Substitutions in an antibody Fv against ribosomal protein uL23

The binder covered a surface of the bacterial large ribosomal subunit protein uL23 (Terrabacteria group) formed mostly by helices and loops. Tyrosine, proline and phenylalanine side chains made a hydrophobic patch, and beside it lay a charged region of glutamates and lysines. All structures and outcomes described here were computed rather than measured, and real binding may differ.

Target sequence: MASAYDIVLKPIITENTMDLAQAKKYTFKVAKDATRTQVKNAVEQAFEVEVAKVNIVNVNGKAKRLGRTAGRTAAYKKAIVTLTENSKTIEFFESL

Starting heavy and light variable domains: VH: QVQLVQSGAEVKKPGASVKVSCKASGYTFTHHWMHWVRQAPGQGLEWMGRINPYYGLIKYAPRLQDRVTMTRDTSTSTVYMELSSLRSEDTAVYYCARTYNRKYDYWGQGTTVTVSS VL: DVVMTQSPLSLPVTLGQPASISCKSSQSLVNGRGKTLLNWFQQRPGQSPRRLIYENSKRASGVPDRFSGSGSGTDFTLKISRVEAEDVGVYYCMQTLKSLDTFGQGTRLEIK

Predicted structure:
Amino acid sequence: MASAYDIVLKPIITENTMDLAQAKKYTFKVAKDATRTQVKNAVEQAFEVEVAKVNIVNVNGKAKRLGRTAGRTAAYKKAIVTLTENSKTIEFFESL
Amino acid sequence: QVQLVQSGAEVKKPGASVKVSCKASGYTFTHHWMHWVRQAPGQGLEWMGRINPYYGLIKYAPRLQDRVTMTRDTSTSTVYMELSSLRSEDTAVYYCARTYNRKYDYWGQGTTVTVSS
Amino acid sequence: DVVMTQSPLSLPVTLGQPASISCKSSQSLVNGRGKTLLNWFQQRPGQSPRRLIYENSKRASGVPDRFSGSGSGTDFTLKISRVEAEDVGVYYCMQTLKSLDTFGQGTRLEIK
Repeated sequence: MASAYDIVLKPIITENTMDLAQAKKYTFKVAKDATRTQVKNAVEQAFEVEVAKVNIVNVNGKAKRLGRTAGRTAAYKKAIVTLTENSKTIEFFESL
Repeated sequence: QVQLVQSGAEVKKPGASVKVSCKASGYTFTHHWMHWVRQAPGQGLEWMGRINPYYGLIKYAPRLQDRVTMTRDTSTSTVYMELSSLRSEDTAVYYCARTYNRKYDYWGQGTTVTVSS
Repeated sequence: DVVMTQSPLSLPVTLGQPASISCKSSQSLVNGRGKTLLNWFQQRPGQSPRRLIYENSKRASGVPDRFSGSGSGTDFTLKISRVEAEDVGVYYCMQTLKSLDTFGQGTRLEIK
């Protein structure tokens, strides 16, 4: 059975996603085949929080150049996880 | 069988720092949050903060956040709590405790820190 | 911050008699799933705290059935149906609903 950490791969931390965190919306890179329900359960297990909803974003790979070669960035899936009003927050900034 | 084994007692002077360790065994260390709770002599329990060992995410109690630092070493399954600028009122027993599904299920044996001049 | 208020703070009890400890929270402890995130701990003299009750009314493994938790919303009670000598210690309620975990002041249970 896949653990929560096989579904929720890592938090995505940017200035914009930290602003969303103030509204209890947290952004994660998730497994490519993760469903909304899998992400909800994984986030609740890993962070001991209560999830109201999950929005999935499939991010396509982009063409890019590196010197004389051409390639693509990897496609990935991200999830925007909204917690319930009474849930604990996830405190990313205090890890610094 | 889950065990949380803490480092030994410390005696410190005001203004110094103390670093207490909590070594975990009997479970997957990175899959459970670890908390620090202290208890001054004759007083109740005071929550100090928590750390997620997988991501290194931390929440400190606001009253202590300027002086407390929590870290972990996943290779030794150990969490650390460091309290700086020690005062006499920091004299306490310091406990680590883990949670499972938001339940505090195991506690360390406690580490006595005495701050005296 | 959620303030947890226990009463009484000191509870002398005769062996074999029941004991009751109150805990009140400044906010509801019911989460969006209907669970009440109120916990009770026992601390015997010279020992680490020990989990007694979680989710208001669920006994932790190894806790005798003479311990029970009840209550709703903001008002909670820990009961010991028949106090034994080993029950001497301090009892704490604690909430884990909000970002800061907070404890009650403790109730010291003593045998008369």

Residues are numbered sequentially along each chain, not by an antibody scheme. Binder residues are marked heavy or light. In the starting model, heavy CDR-H1 and CDR-H2 covered the patch around target Tyr5 and Phe47, and CDR-H3 met target Glu48. Light CDR-L1 reached target Glu44 and Glu50, while CDR-L3 lay along the target loop carrying Lys88. Each variant was made from the current lead and compared with it, beginning with the starting design.

Heavy arginine 102 to leucine changed a CDR-H3 residue that rested against target Glu48, bonded to it through the main chain, and also hydrogen-bonded to the backbone of target Val49. Set against the starting design, this variant showed a large gain in predicted affinity and became the current lead. Leucine gave up the Val49 bond but kept the Glu48 contacts and touched target Lys88. New main-chain hydrogen bonds ran from heavy Asn101 to target Glu48, and from light Thr96 and light Lys98 to target Lys88. Removing a positive charge near that lysine probably let the loops settle closer, with leucine suiting the hydrocarbon stems of the charged target side chains.

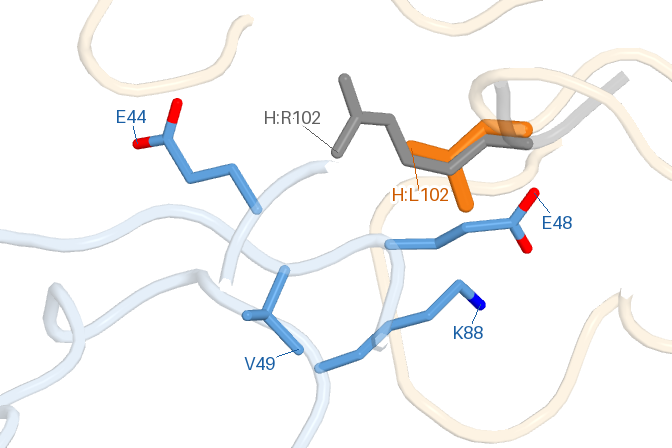
Heavy arginine 102 (gray) to leucine (orange), with target Glu44, Glu48, Val49 and Lys88 in blue. Throughout, dashed lines are the polar contacts of just the one model drawn; some don't hold up in repeat predictions, and the text doesn't count them.

In CDR-H1, heavy histidine 31 to aspartate replaced a ring that lay against target Tyr5. According to the structural model, binding was essentially unaffected, and the substitution was not kept. Aspartate hydrogen-bonded to target Ser3 instead, while heavy Tyr55 lost its bond to the backbone of target Val8. The gain and the losses may have cancelled.

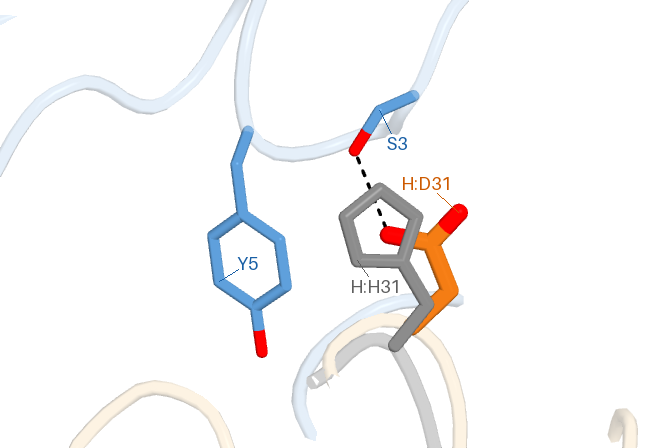
Heavy histidine 31 to aspartate, with target Ser3 and Tyr5.

Heavy tyrosine 54 to arginine altered a CDR-H2 residue that also leaned on target Tyr5. It was worth a look because it hardly moved predicted binding, and the current lead stood. Arginine still lay against Tyr5 and added a hydrogen bond to its backbone, while neighboring contacts rearranged. Its long, flat-ended side chain could apparently stand in for the ring.

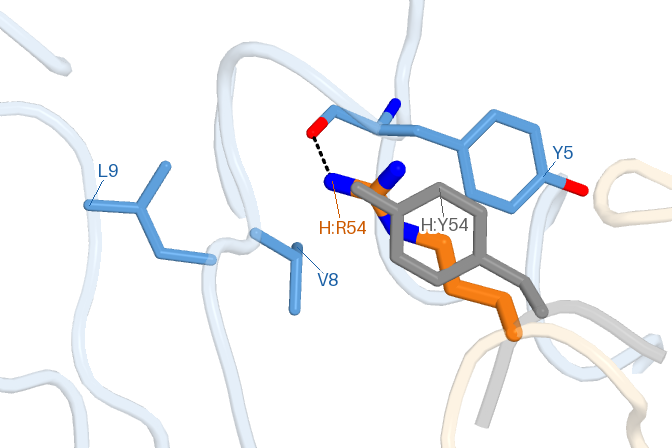
Heavy tyrosine 54 to arginine, with target Tyr5, Val8 and Leu9.

Heavy threonine 99 to lysine replaced a small CDR-H3 side chain that hydrogen-bonded to target Glu48. Once it was introduced, the Fv became a much weaker binder in the prediction, and threonine stayed. The model could not place this variant reliably, so no contacts could be read from it. Although lysine complements glutamate in charge, it may have been too long for the site and too near target Lys88.

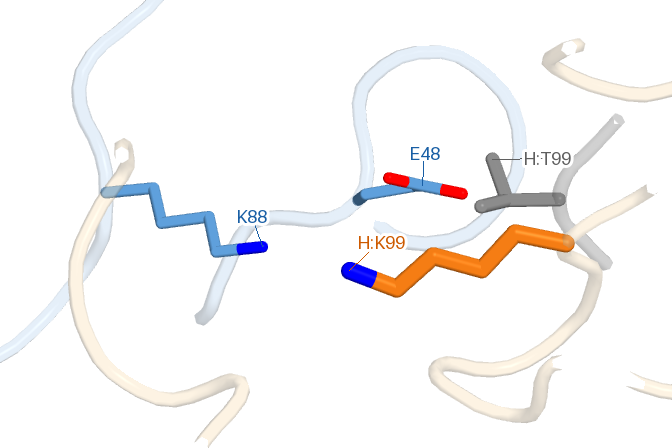
Heavy threonine 99 to lysine, with target Glu48 and Lys88.

Heavy threonine 99 to valine exchanged the hydroxyl that bonded to target Glu48 for a methyl group of similar size. This variant showed a loss in predicted affinity and was set aside. Valine only grazed Glu48, and heavy Asn101 and heavy Leu102 lost their main-chain bonds to it. A new salt bridge from heavy Arg50 to the same glutamate did not make up the difference. The hydroxyl probably held Glu48 where the CDR-H3 backbone could reach it.

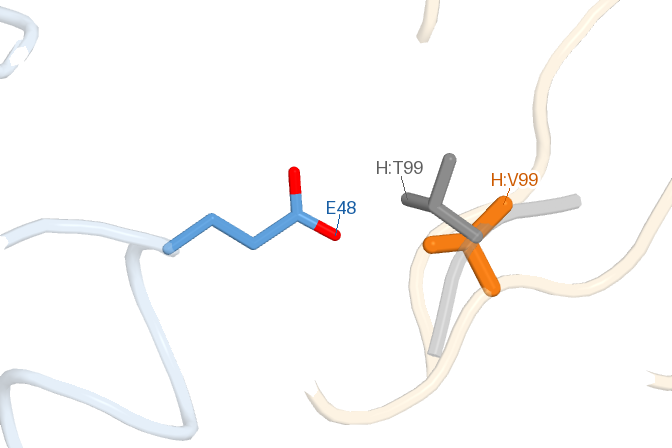
Heavy threonine 99 to valine, with target Glu48.

Heavy asparagine 101 to tyrosine enlarged a CDR-H3 residue whose main chain bonded to target Glu48. The structural model indicated that binding stayed about the same, so the current lead was unchanged. Tyrosine preserved that bond and added contact with target Gln45. The useful interaction here seemed to belong to the backbone, which either residue could supply.

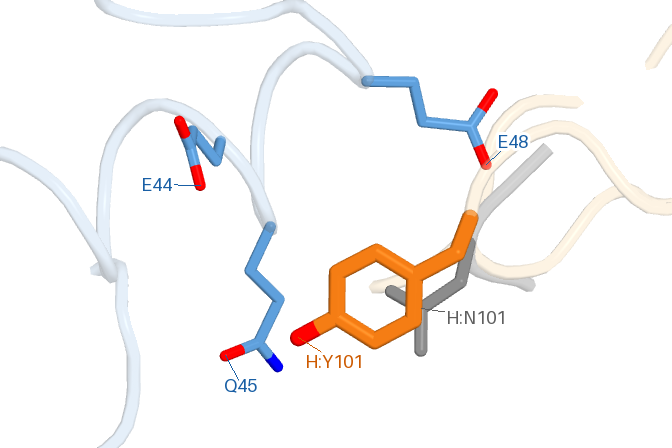
Heavy asparagine 101 to tyrosine, with target Glu44, Gln45 and Glu48.

Light glycine 32 to arginine added a side chain where the CDR-L1 backbone hydrogen-bonded to target Glu50. The substitution was of interest because it impaired predicted binding, and it was not carried forward. The backbone bond survived, and arginine made contact with target Glu50 and Thr84, so the contacts did not explain the loss. The loop may have needed the conformational freedom of glycine.

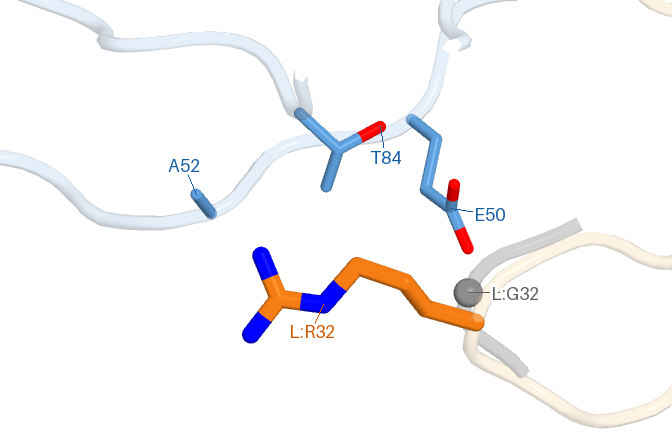
Light glycine 32 to arginine, with target Glu50, Ala52 and Thr84.

Heavy tyrosine 55 to lysine changed a CDR-H2 residue that sat among target Tyr5, Pro11 and Phe47 and hydrogen-bonded to the backbone of target Val8. With lysine in place, the Fv was predicted to bind far more weakly, and tyrosine was retained. Of those contacts only the one with Tyr5 remained, and heavy His31 lost its own contact with that residue. A flexible, charged chain was probably a poor replacement for a ring that filled the hydrophobic patch and anchored its hydroxyl at the edge.

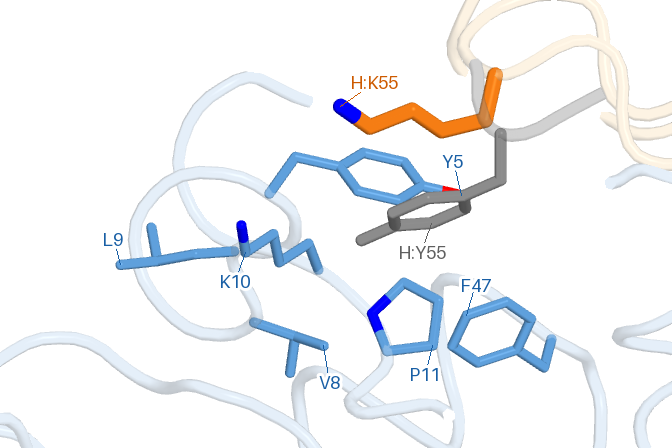
Heavy tyrosine 55 to lysine, with target Tyr5, Val8, Pro11 and Phe47.

Further along CDR-H2, heavy isoleucine 58 to threonine altered a residue that only brushed target Glu91 and Ser95 in the current lead. This variant showed no real change in predicted affinity and was not adopted. Threonine formed a main-chain hydrogen bond to Ser95, which likely counted for little so near the end of the target chain.

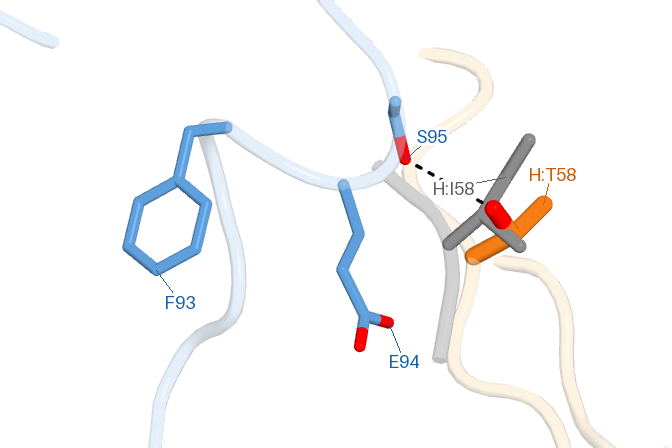
Heavy isoleucine 58 to threonine, with target Phe93, Glu94 and Ser95.

Heavy leucine 102 to lysine replaced the CDR-H3 residue that lay against target Glu48 and Lys88 and bonded to Glu48 through its backbone. According to the model, this decreased binding sharply, so leucine stayed. No dependable arrangement of the complex emerged. Since both lysine and the original arginine fared much worse than leucine, a positive charge beside target Lys88 was the likely problem.

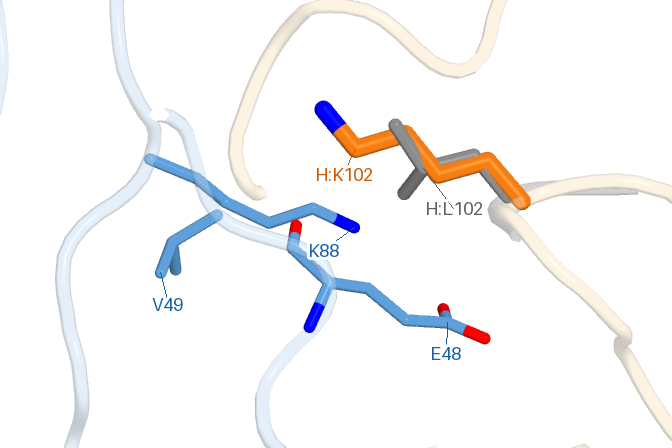
Heavy leucine 102 to lysine, with target Glu48, Val49 and Lys88.

Heavy leucine 102 to proline put a cyclic residue at the same contact with target Glu48 and Lys88. It deserved attention because it severely impaired predicted binding, and leucine again stayed. The placement of the Fv was too uncertain to interpret. Proline lacks an amide hydrogen and restricts the backbone, so it may have broken the main-chain bond to Glu48 or bent the loop. Being nonpolar was apparently not enough.

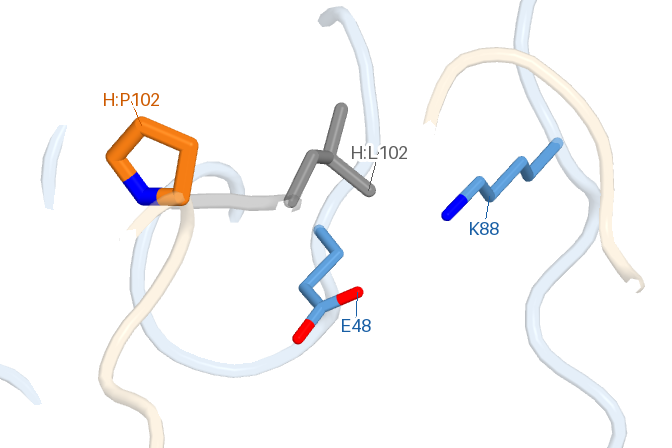
Heavy leucine 102 to proline, with target Glu48 and Lys88.

Heavy tyrosine 100 to glutamate changed a CDR-H3 residue that had only glancing contact with target Glu48. Once it was introduced, the Fv became a tighter binder in the model, and this variant, which also carried heavy Leu102, became the current lead. Glutamate made just as little direct contact. Elsewhere, heavy Gly56 and heavy Ile58 formed backbone bonds with target Ser95 and Phe93, respectively, and heavy Lys59 formed a salt bridge with target Glu91. Heavy Asn52 lost a bond to target Tyr5, and light Asn31 no longer rested on target Glu50. The benefit was presumably indirect, perhaps a small shift in how the Fv sat.

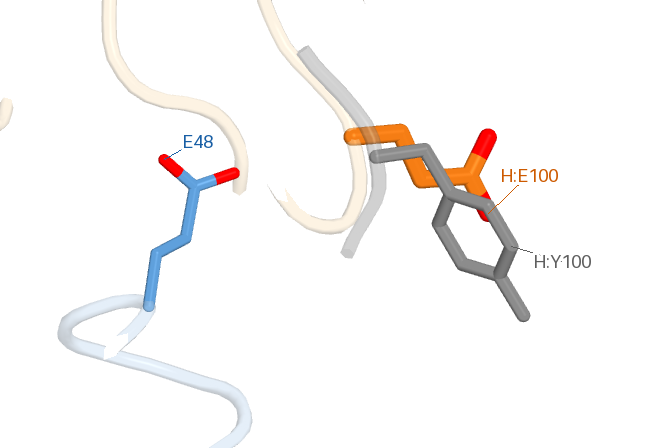
Heavy tyrosine 100 to glutamate, with target Glu48.

In CDR-L3, light threonine 96 to isoleucine replaced a residue whose main chain bonded to target Lys88. Compared with the current lead, the variant lost predicted affinity and was dropped. That bond persisted and light Asn31 regained its packing against target Glu50, but the newly acquired bonds of heavy Gly56, Ile58 and Lys59 disappeared. The local contacts offered no explanation, though the bulkier side chain may have shifted the neighboring loops.

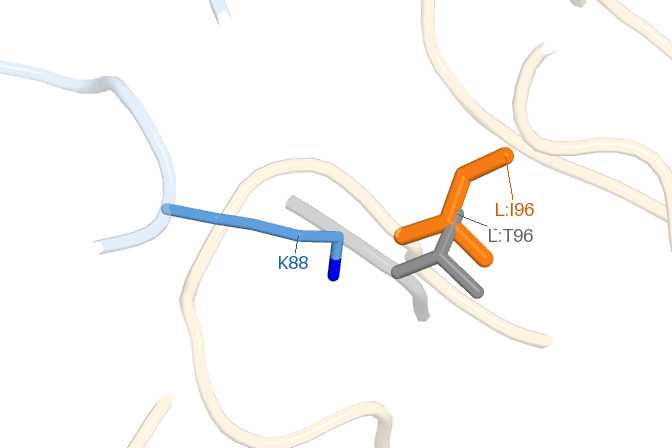
Light threonine 96 to isoleucine, with target Lys88.

Heavy threonine 99 to arginine swapped the hydroxyl that bonded to target Glu48 for a long, basic side chain. The structural model predicted decreased binding, and threonine was kept. Arginine formed a salt bridge with Glu48 but also came close to the positive charge of target Lys88. Some hydrogen bonds appeared elsewhere, while heavy Trp33 lost contact with target Glu48 and heavy Asn52 lost its bond to the backbone of target Ala46. Together with the lysine and valine variants, this suggested that the site needed a side chain both small and able to hydrogen-bond.

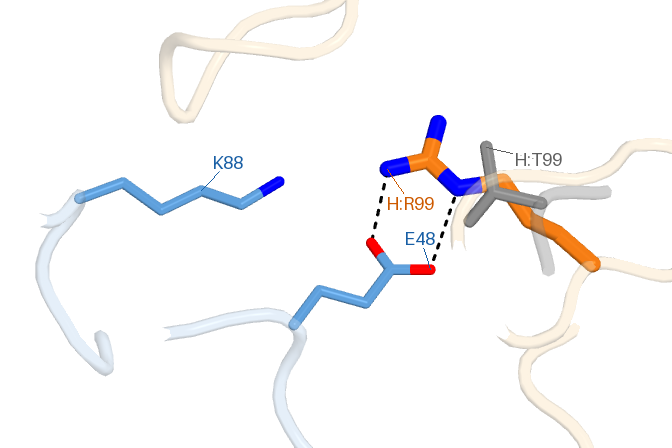
Heavy threonine 99 to arginine, with target Glu48 and Lys88.

Heavy tyrosine 54 to aspartate put a short acidic side chain where the CDR-H2 ring met target Tyr5. It was worth noting because it greatly impaired predicted binding, leaving the current lead in place. Aspartate still touched Tyr5, but the bonds from heavy Gly56, Ile58 and Lys59 to the target's C-terminal stretch were lost. Because arginine had been tolerated here, the trouble was more likely short reach or negative charge than the missing ring itself.

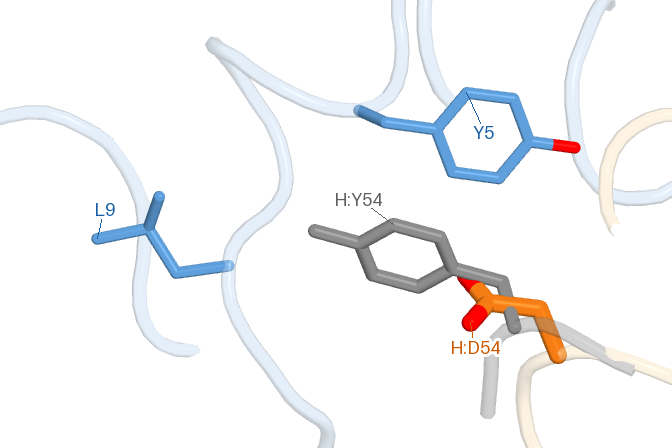
Heavy tyrosine 54 to aspartate, with target Tyr5 and Leu9.

Heavy tryptophan 33 to isoleucine changed a CDR-H1 residue that lay against target Phe47 and Glu48 and hydrogen-bonded to the backbone of target Ala46. With this substitution the Fv was expected to bind more tightly, and it became the current lead. Isoleucine kept the Phe47 and Glu48 contacts without the hydrogen bond, and heavy Tyr55 gained packing against target Val8. The bond from heavy Ile58 to target Phe93 and the salt bridge from heavy Lys59 to target Glu91 were lost, so neither appeared essential. The smaller side chain may have allowed a closer fit over the hydrophobic patch.

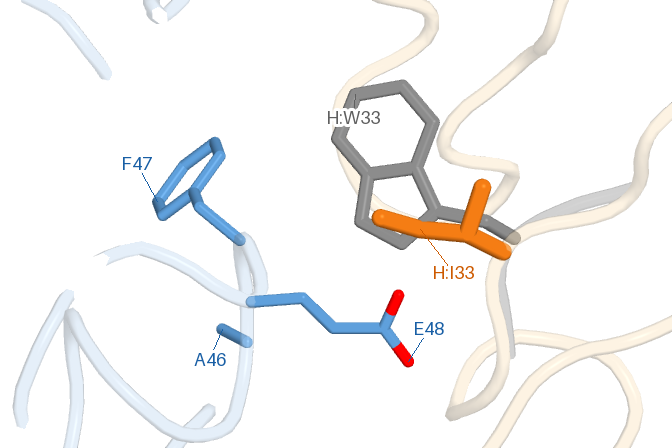
Heavy tryptophan 33 to isoleucine, with target Ala46, Phe47 and Glu48.

The best design overall combined heavy arginine 102 to leucine, heavy tyrosine 100 to glutamate and heavy tryptophan 33 to isoleucine, with the light chain unchanged. Its predicted binding was far better than that of the starting design, and its interface was modelled with confidence.

Final sequences: VH: QVQLVQSGAEVKKPGASVKVSCKASGYTFTHHIMHWVRQAPGQGLEWMGRINPYYGLIKYAPRLQDRVTMTRDTSTSTVYMELSSLRSEDTAVYYCARTENLKYDYWGQGTTVTVSS VL: DVVMTQSPLSLPVTLGQPASISCKSSQSLVNGRGKTLLNWFQQRPGQSPRRLIYENSKRASGVPDRFSGSGSGTDFTLKISRVEAEDVGVYYCMQTLKSLDTFGQGTRLEIK

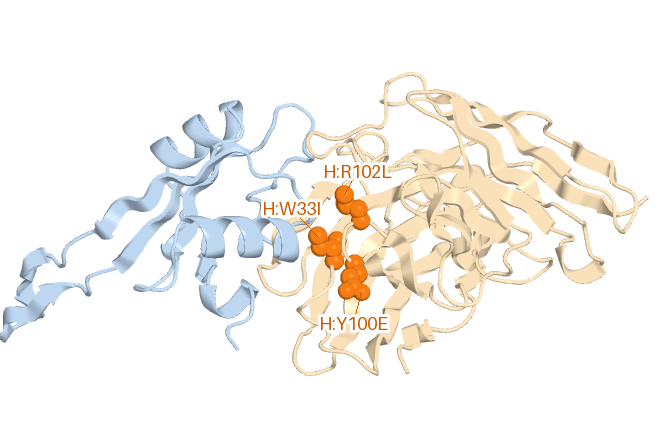
The whole final complex, with the target in pale blue, the binder in pale orange and the side chains that differ from the start as orange spheres.

On the hydrophobic patch, the predictions favored tyrosine at heavy 55, a compact nonpolar residue such as isoleucine at heavy 33, and a large side chain, either tyrosine or arginine, at heavy 54. Around target Glu48 and Lys88, they favored the small hydroxyl-bearing threonine at heavy 99 and an uncharged leucine at heavy 102, with the CDR-H3 backbone free to bond to the glutamate. They also preferred glutamate at heavy 100, glycine at light 32 and threonine at light 96, for less clear reasons. Salt bridges from light Arg33 to target Glu44 and Glu50, and from light Asp101 to target Lys88, formed part of the final interface, as did heavy Leu57 against target Phe47 and Phe92, though no variant tested them. Heavy 31, 58 and 101 tolerated the substitutions tried. The choices to avoid, as predicted, were positive charge at heavy 99 or 102 despite the nearby glutamate, loss of the hydroxyl at heavy 99, proline at heavy 102, lysine at heavy 55, aspartate at heavy 54, and added bulk at light 32 or 96.